Our starting design was a 73-residue minibinder that rested two of its helices against a bacterial polymerase nucleotidyl transferase domain-containing protein.

The target sequence: MTKDLHMTNNRMLKELKNKLRIALHDSIISIRLFGSRARGDYDSESDIDVAFIVKDHNREIRNKILAIVTELESKYYIPLSITIFSNQDFKRLKKKERRIALDIEQEGITL

The starting binder: SLSEEERRKEEAGKEMFKYMKEGYRILRSKNPDLDKLKKIRKKLLKILKDVPPDEKQHGEVLAEIIKDFIDAN

Backbone model:
Amino acid sequence: MTKDLHMTNNRMLKELKNKLRIALHDSIISIRLFGSRARGDYDSESDIDVAFIVKDHNREIRNKILAIVTELESKYYIPLSITIFSNQDFKRLKKKERRIALDIEQEGITL
Amino acid sequence: SLSEEERRKEEAGKEMFKYMKEGYRILRSKNPDLDKLKKIRKKLLKILKDVPPDEKQHGEVLAEIIKDFIDAN
């Protein structure tokens, strides 16, 4: 019996972390699950919200992230809602108390 | 404010993600509804015309998966 979207989500996110650490090394600072799935108040239809915090947000880094995300989405049949920040921009948004940055900081689960 | 083109691209991206969620949900189901998948693929191909080139990959991959699934069933 498969219970198993929850378990499949966990496998997907673990593989995402591993592939991104291999591909990006020090360029990826943090990968955070946030939103309803981090809070625990989600259902099966809730988005899986993932934030990527990187040293420098440029085209090369974005393309590497998107390629790995797309690969895993098509493997697991699970779309991810993603947001990419440079570390500097994330710190700036936190100081300005912007909702997205506060949600990630306060309730985010580091993968 | 956003130009009309930028607004259209943003809306297309949101619509693409909406149909991606539904398409993948159906594909994961026990007995995927082929008629719904055909409708989703048709809509997705229209939406992709307005999606920014560096974001189309998400929707194009799903459209191909749906086509392959339909052809196999």
């Amino acid at each position: 019996m498969t219970k198993d979207l929850h378990m499949t989500n966990n496998r997907m996110l673990k593989e995402l972390k591993n592939k991104l650490r291999i591909a990006l090394h020090d360029s990826i600072i943090s990968i955070r699950l946030f939103g309803s799935r981090a809070r625990g108040d989600y259902d099966s239809e809730s988005d899986i919200d993932v934030a990527f915090i990187v040293k420098d947000h440029n085209r090369e880094i974005r393309n590497k992230i998107l390629a790995i995300v797309t690969e895993l989405e098509s493997k697991y049949y699970i779309p991810l809602s993603i947001t990419i920040f440079s570390n500097q921009d994330f710190k700036r948004l936190k100081k300005k108390e912007r909702r997205i940055a506060l949600d990630i900081e306060q309730e985010g689960i580091t993968l | 404010s956003l130009s009309e083109e930028e607004r259209r691209k943003e809306e297309a991206g949101k619509e693409m993600f909406k149909y991606m969620k539904e398409g993948y949900r159906i594909l994961r189901s026990k007995n995927p509804d082929l008629d719904k998948l055909k409708k989703i693929r048709k809509k997705l191909l229209k939406i992709l015309k307005d999606v920014p080139p560096d974001e189309k990959q998400h929707g194009e991959v799903l459209a191909e998966i749906i086509k392959d699934f339909i052809d196999a069933n």

Nobody measured binding here; every structure and every effect you will meet was computed.

Along the binder's first helix, F17 lay against the target's P79, L80 and S81, while K21 formed a salt bridge with target D47. Binder Y24 nestled among target E73, S74, Y77 and P79, and binder L27 and R28 both met target Y77. From the binder's third helix, Q57 and V61 touched target T70, H58 hydrogen-bonded to target E73, and I65 leaned on target S74 and Y77.

Each step was compared with the reference, meaning the best design so far, beginning with this one.

## Step 1: R28Y

In our computational screen, R28Y was predicted to weaken binding sharply. The binder's arginine had lain against target Y77 and hydrogen-bonded to its backbone. With tyrosine, no reliable complex emerged. One aromatic ring beside another may sound attractive, but the rigid ring probably could not reach that backbone as arginine had.

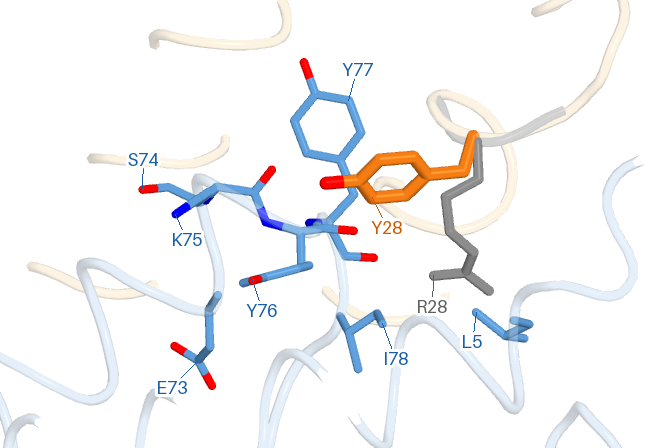
R28Y laid onto the reference pose near target Y76, Y77 and I78, with the old side chain gray, the new one orange and target residues blue. These views use one predicted model apiece and draw its polar contacts as dashes; some don't hold up in repeat predictions, and the text doesn't count them.

## Step 2: I65L

Think of I65L as a predicted upgrade to binding. On the binder's third helix, leucine touched the same target residues as isoleucine, S74 and Y77, so the contacts alone did not explain the gain. Leucine generally suits helices better, which may have helped. This design became the reference, and L65 was carried forward.

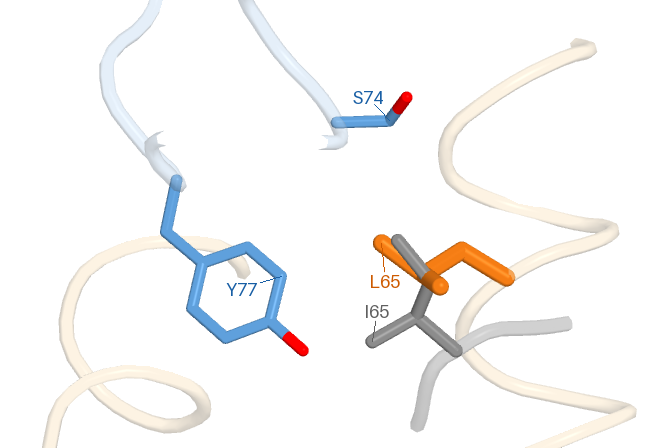
I65L beside target S74 and Y77.

## Step 3: K21D

Introducing K21D into the binder greatly decreased its predicted affinity for the target. Lysine had paired with target D47 and rested against target P79. Aspartate is shorter and would present one negative charge to another, a likely reason why the binder could no longer be placed with confidence. K21 stayed.

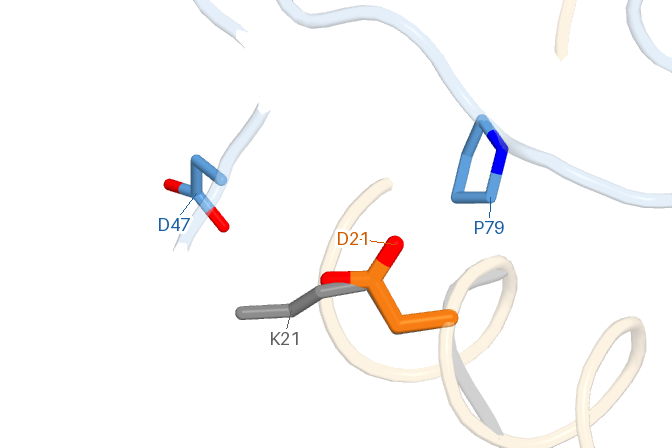
K21D overlaid on the reference pose, with target D47 and P79.

## Step 4: F17D and R28K

Under F17D and R28K, the computed affinity of this binder moved steeply downward. In the reference, F17 covered target D47, P79, L80 and S81, and R28 held target Y77. The variant had no convincing bound position and was dropped. Trading a ring for an acid near D47 looked costly, but this step could not separate the two swaps.

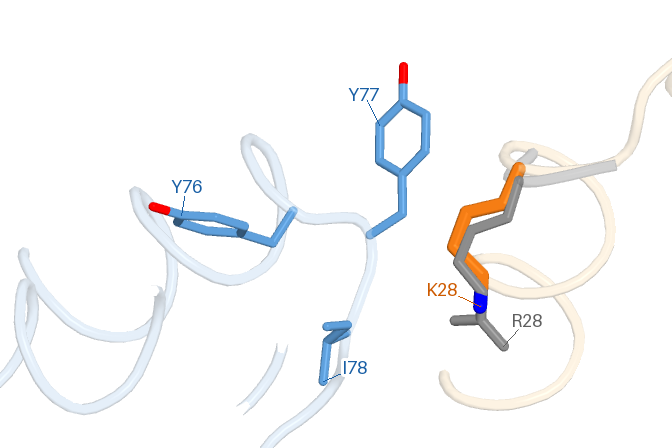
The R28K swap of this pair, set on the reference pose near target Y76, Y77 and I78.

## Step 5: R28L and D54E

Our screen predicted that R28L with D54E would weaken binding severely. Leucine's side chain could not supply arginine's hydrogen bond to the target Y77 backbone. On the binder's third helix, D54 had touched target R62, and glutamate kept the charge while adding length. With no dependable complex to inspect, either swap could have been responsible, and neither was kept.

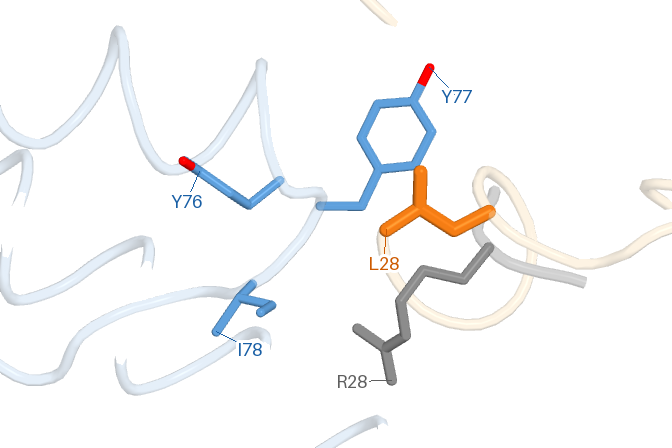
R28L placed on the reference pose beside target Y76, Y77 and I78.

## Step 6: R28G

Think of R28G as a major downgrade to modelled binding. Glycine removed the whole side chain that had lain along target Y77 and bonded to its backbone, and it also tends to loosen helices. Either effect could explain why the binder's placement became uncertain. The reference stood.

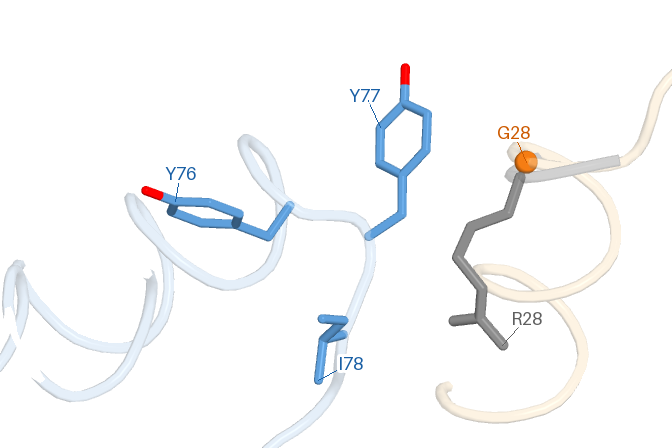
R28G superimposed on the reference pose, facing target Y76, Y77 and I78.

## Step 7: F17E

Introducing F17E cut the binder's expected affinity drastically. Phenylalanine had offered a broad, nonpolar face to target P79, L80 and S81, with D47 alongside. Glutamate probably covered that patch poorly and repelled the target's acid. No trustworthy docking remained, so F17 was retained.

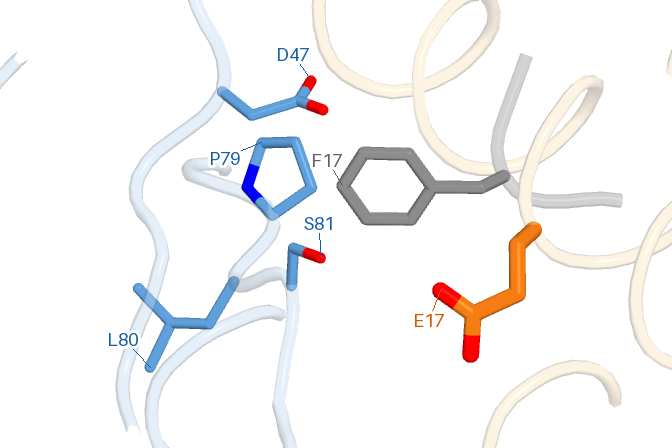
F17E with target D47, P79, L80 and S81.

## Step 8: F17M and Q57E

Under F17M and Q57E, predicted affinity fell a long way. Methionine kept binder position 17 nonpolar but gave up the flat ring against target P79 and its neighbours. Glutamate put a charge where binder Q57 had touched target L66 and T70. Either might have left the complex so poorly defined, and the pair was set aside.

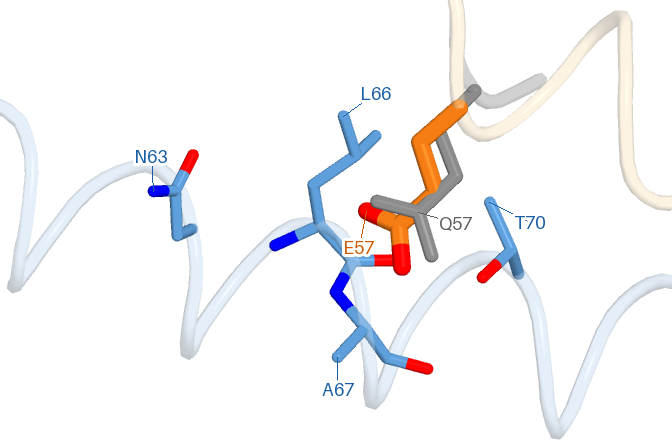
Q57E laid onto the reference pose among target N63, L66, A67 and T70.

## Step 9: R28K

In our screen, R28K alone was predicted to weaken binding. Lysine still lay against target Y77 and still hydrogen-bonded to its backbone, so the loss was not obvious from the contacts. Perhaps arginine's flat guanidinium group fitted there better than lysine's compact amine. R28 stayed. Notice that this loss was milder than in step 4, which suggested that F17D had added damage of its own.

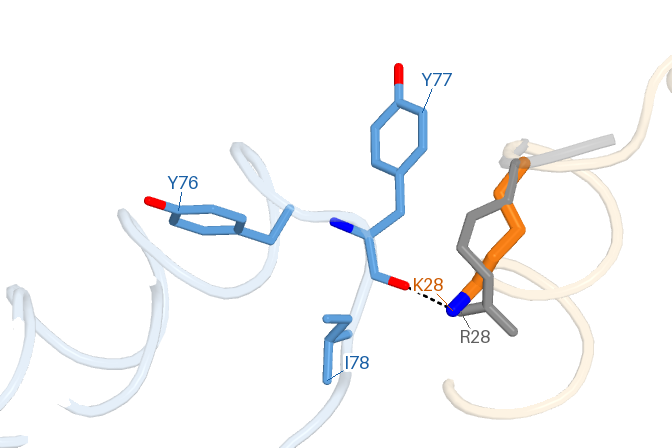
R28K next to target Y76, Y77 and I78.

## Step 10: K21L and R28E

Think of K21L with R28E as a steep predicted downgrade. Leucine could not renew the salt bridge to target D47, and glutamate could not donate a hydrogen bond to the target Y77 backbone. The binder's first helix thus gave up polar links at both positions, and no credible complex appeared. How the cost was shared remained unknown, and both swaps were discarded.

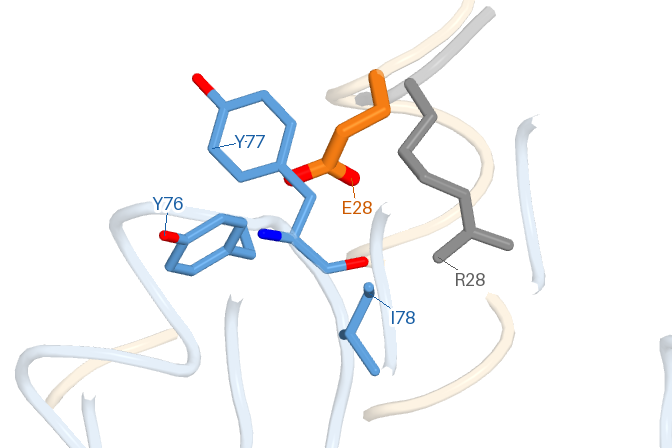
R28E overlaid on the reference pose by target Y76, Y77 and I78.

## Step 11: F17M and Y24K

Introducing F17M and Y24K greatly lowered the computed affinity. Both original binder rings had touched target P79, and Y24 also spanned target E73, S74 and Y77. You might imagine lysine pairing with E73, but the binder found no settled position. Losing aromatic surface was a plausible cause, although neither swap was tested alone. The reference kept both rings.

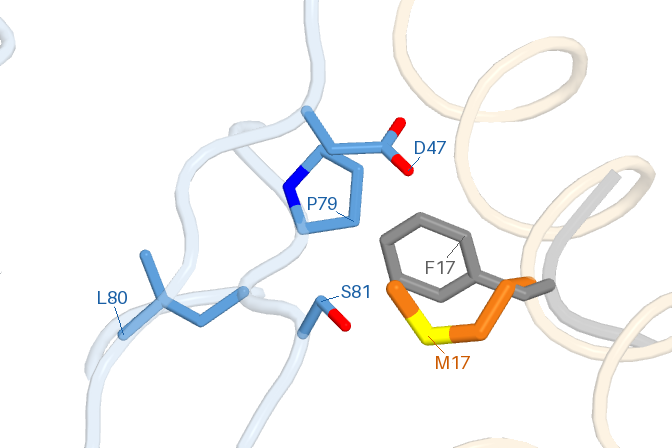
F17M set on the reference pose against target D47, P79, L80 and S81.

## Step 12: R28S

Under R28S, the binder's modelled affinity dropped sharply. Serine can donate a hydrogen bond, but it was probably too short to reach the target Y77 backbone or cover that residue as arginine had. The bound arrangement became unreliable, and the swap went no further.

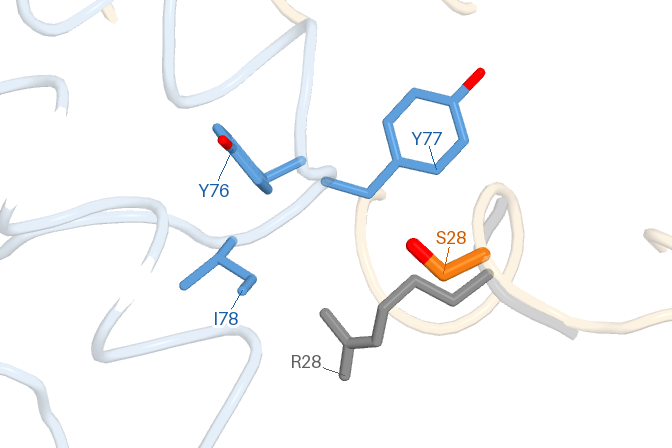
R28S on the reference pose, alongside target Y76, Y77 and I78.

## Step 13: K21P

Our computational screen predicted much weaker binding for K21P. Proline removed the charge that had paired with target D47 and the long chain that had touched target P79. It may also have distorted the binder's first helix, since it lacks a backbone amide hydrogen. No clear docking emerged, and lysine remained.

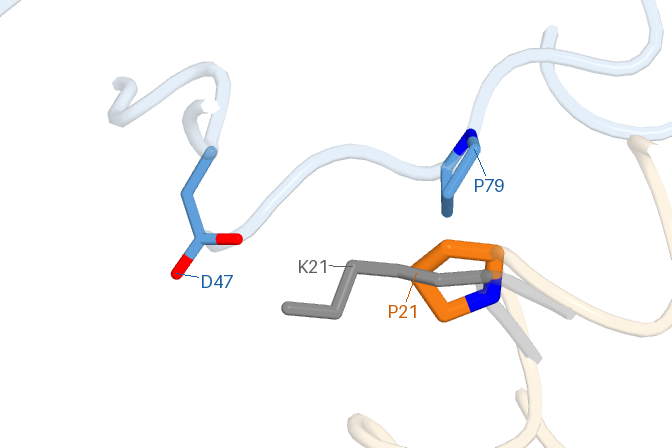
K21P superimposed on the reference pose near target D47 and P79.

## Step 14: Y24Q and R28Q

Think of Y24Q with R28Q as a large downgrade to expected binding. The binder's tyrosine and arginine had both met target Y77, with the tyrosine reaching target E73, S74 and P79 as well. The glutamines offered neither a ring nor a positive charge, perhaps explaining the uncertain placement. The pair was rejected with its separate effects unresolved.

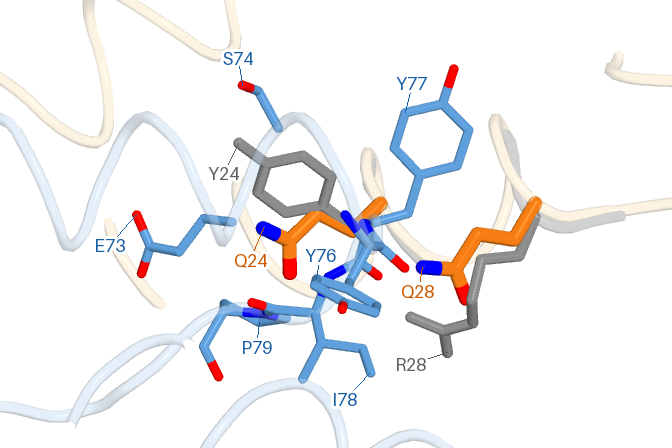
Y24Q and R28Q laid onto the reference pose around target E73, S74, Y77 and P79.

## Step 15: R28Q

Introducing R28Q by itself strongly decreased predicted affinity. Even with binder Y24 intact, replacing the arginine at target Y77 was enough to leave the complex in doubt, so the previous step could tell us little about Y24Q. A shorter, neutral hydrogen-bond donor was apparently insufficient. The reference was unchanged.

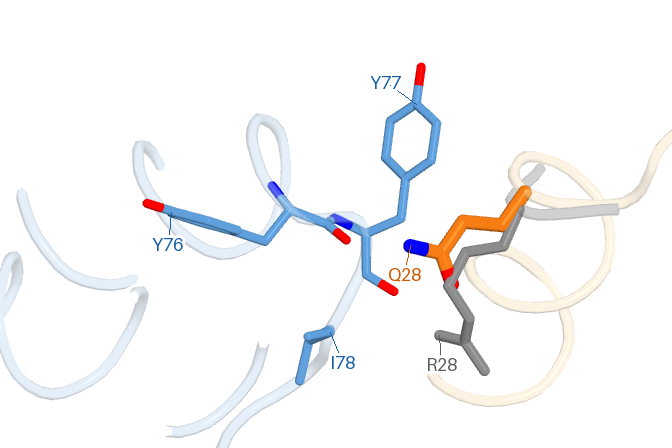
R28Q placed on the reference pose with target Y76, Y77 and I78.

## Step 16: S3T and H58R

Under S3T and H58R, the predicted affinity of this binder moved strongly upward. On the third helix, H58 had touched target L66 and I82 and hydrogen-bonded to target E73. Arginine instead formed a salt bridge with E73 and a hydrogen bond to the target L80 backbone. Elsewhere, binder E55 gained a salt bridge with target R62, while binder Q57 lost touch with target L66, and binder L65 with target Y77.

Binder position 3 sat in a loop and made no lasting target contact as either serine or threonine. The length and charge of R58 therefore seemed the likelier explanation, though no variant isolated it. Both swaps entered the new reference.

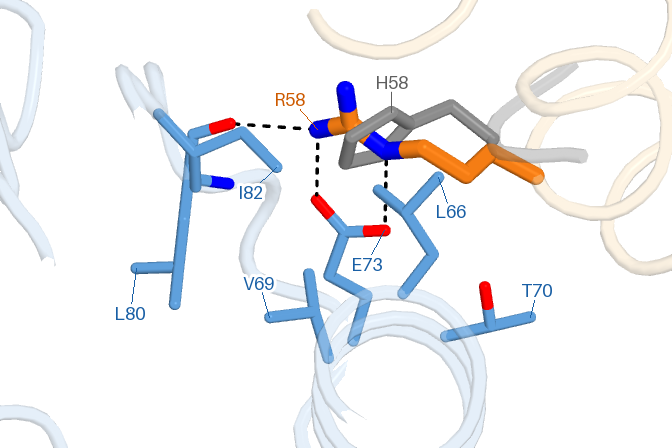
H58R among target L66, E73, L80 and I82.

## Step 17: Y24H and R28K

In our screen, Y24H with R28K was predicted to weaken binding greatly. Histidine offered a smaller, more polar ring to target E73, S74, Y77 and P79, while lysine replaced the arginine bonded to the Y77 backbone. Even with binder R58 present, no reliable complex formed. R28K had hurt less alone, hinting that Y24H contributed, but that was on an earlier reference. Neither swap was kept.

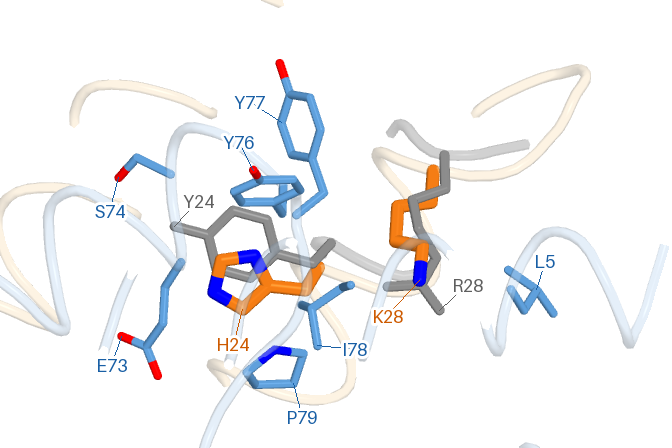
Y24H and R28K overlaid on the reference pose near target E73, S74, Y77 and P79.

## Step 18: F17Y

Think of F17Y as a roughly neutral swap for predicted binding. Tyrosine preserved the ring's contacts with target P79, L80 and S81, and also touched and hydrogen-bonded to target D47. The new bond may only have repaid the cost of taking those polar groups away from water. With no clear gain, F17 stayed.

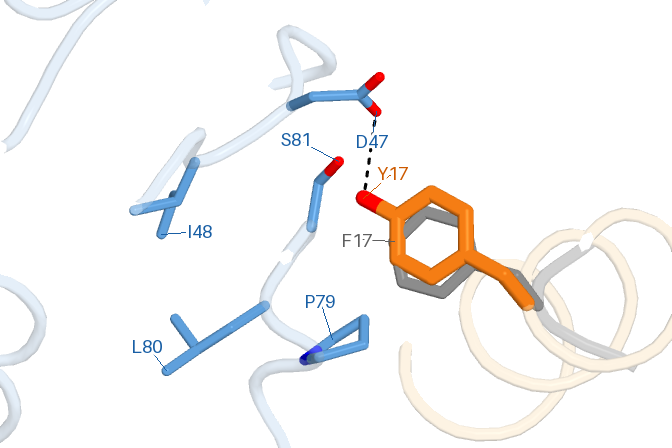
F17Y beside target D47, P79, L80 and S81.

## What this target wanted

The best design came from step 16. It carried S3T, H58R and I65L, and was predicted to bind far better than the start, with a confidently modelled interface.

Its sequence: SLTEEERRKEEAGKEMFKYMKEGYRILRSKNPDLDKLKKIRKKLLKILKDVPPDEKQRGEVLAELIKDFIDAN

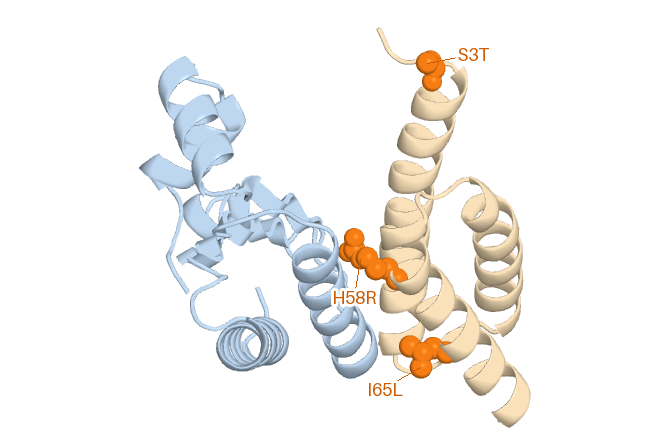
The whole final complex, with the target pale blue, the binder pale orange and the side chains changed by S3T, H58R and I65L as orange spheres.

On the binder's first helix, the predictions favored an aromatic ring at 17, phenylalanine or tyrosine, over target P79 to S81, and lysine at 21 opposite target D47. At 28 they favored arginine, holding target Y77 and its backbone, over every replacement tried. Tyrosine at 24 also looked worth keeping, though it was only ever changed alongside another residue.

On the third helix, they favored leucine at 65 against target S74 and, on the evidence of a paired swap, arginine at 58 linking target E73 to the L80 backbone. In that design, the binder's acidic D54 and E55 both paired with target R62.

They disfavored acids at binder positions 17 and 21, near target D47, as well as proline at 21 and even the conservative lysine at 28. So when you design for this surface, the predictions favor keeping the first helix's rings and long, positive side chains, and looking for gains along the third.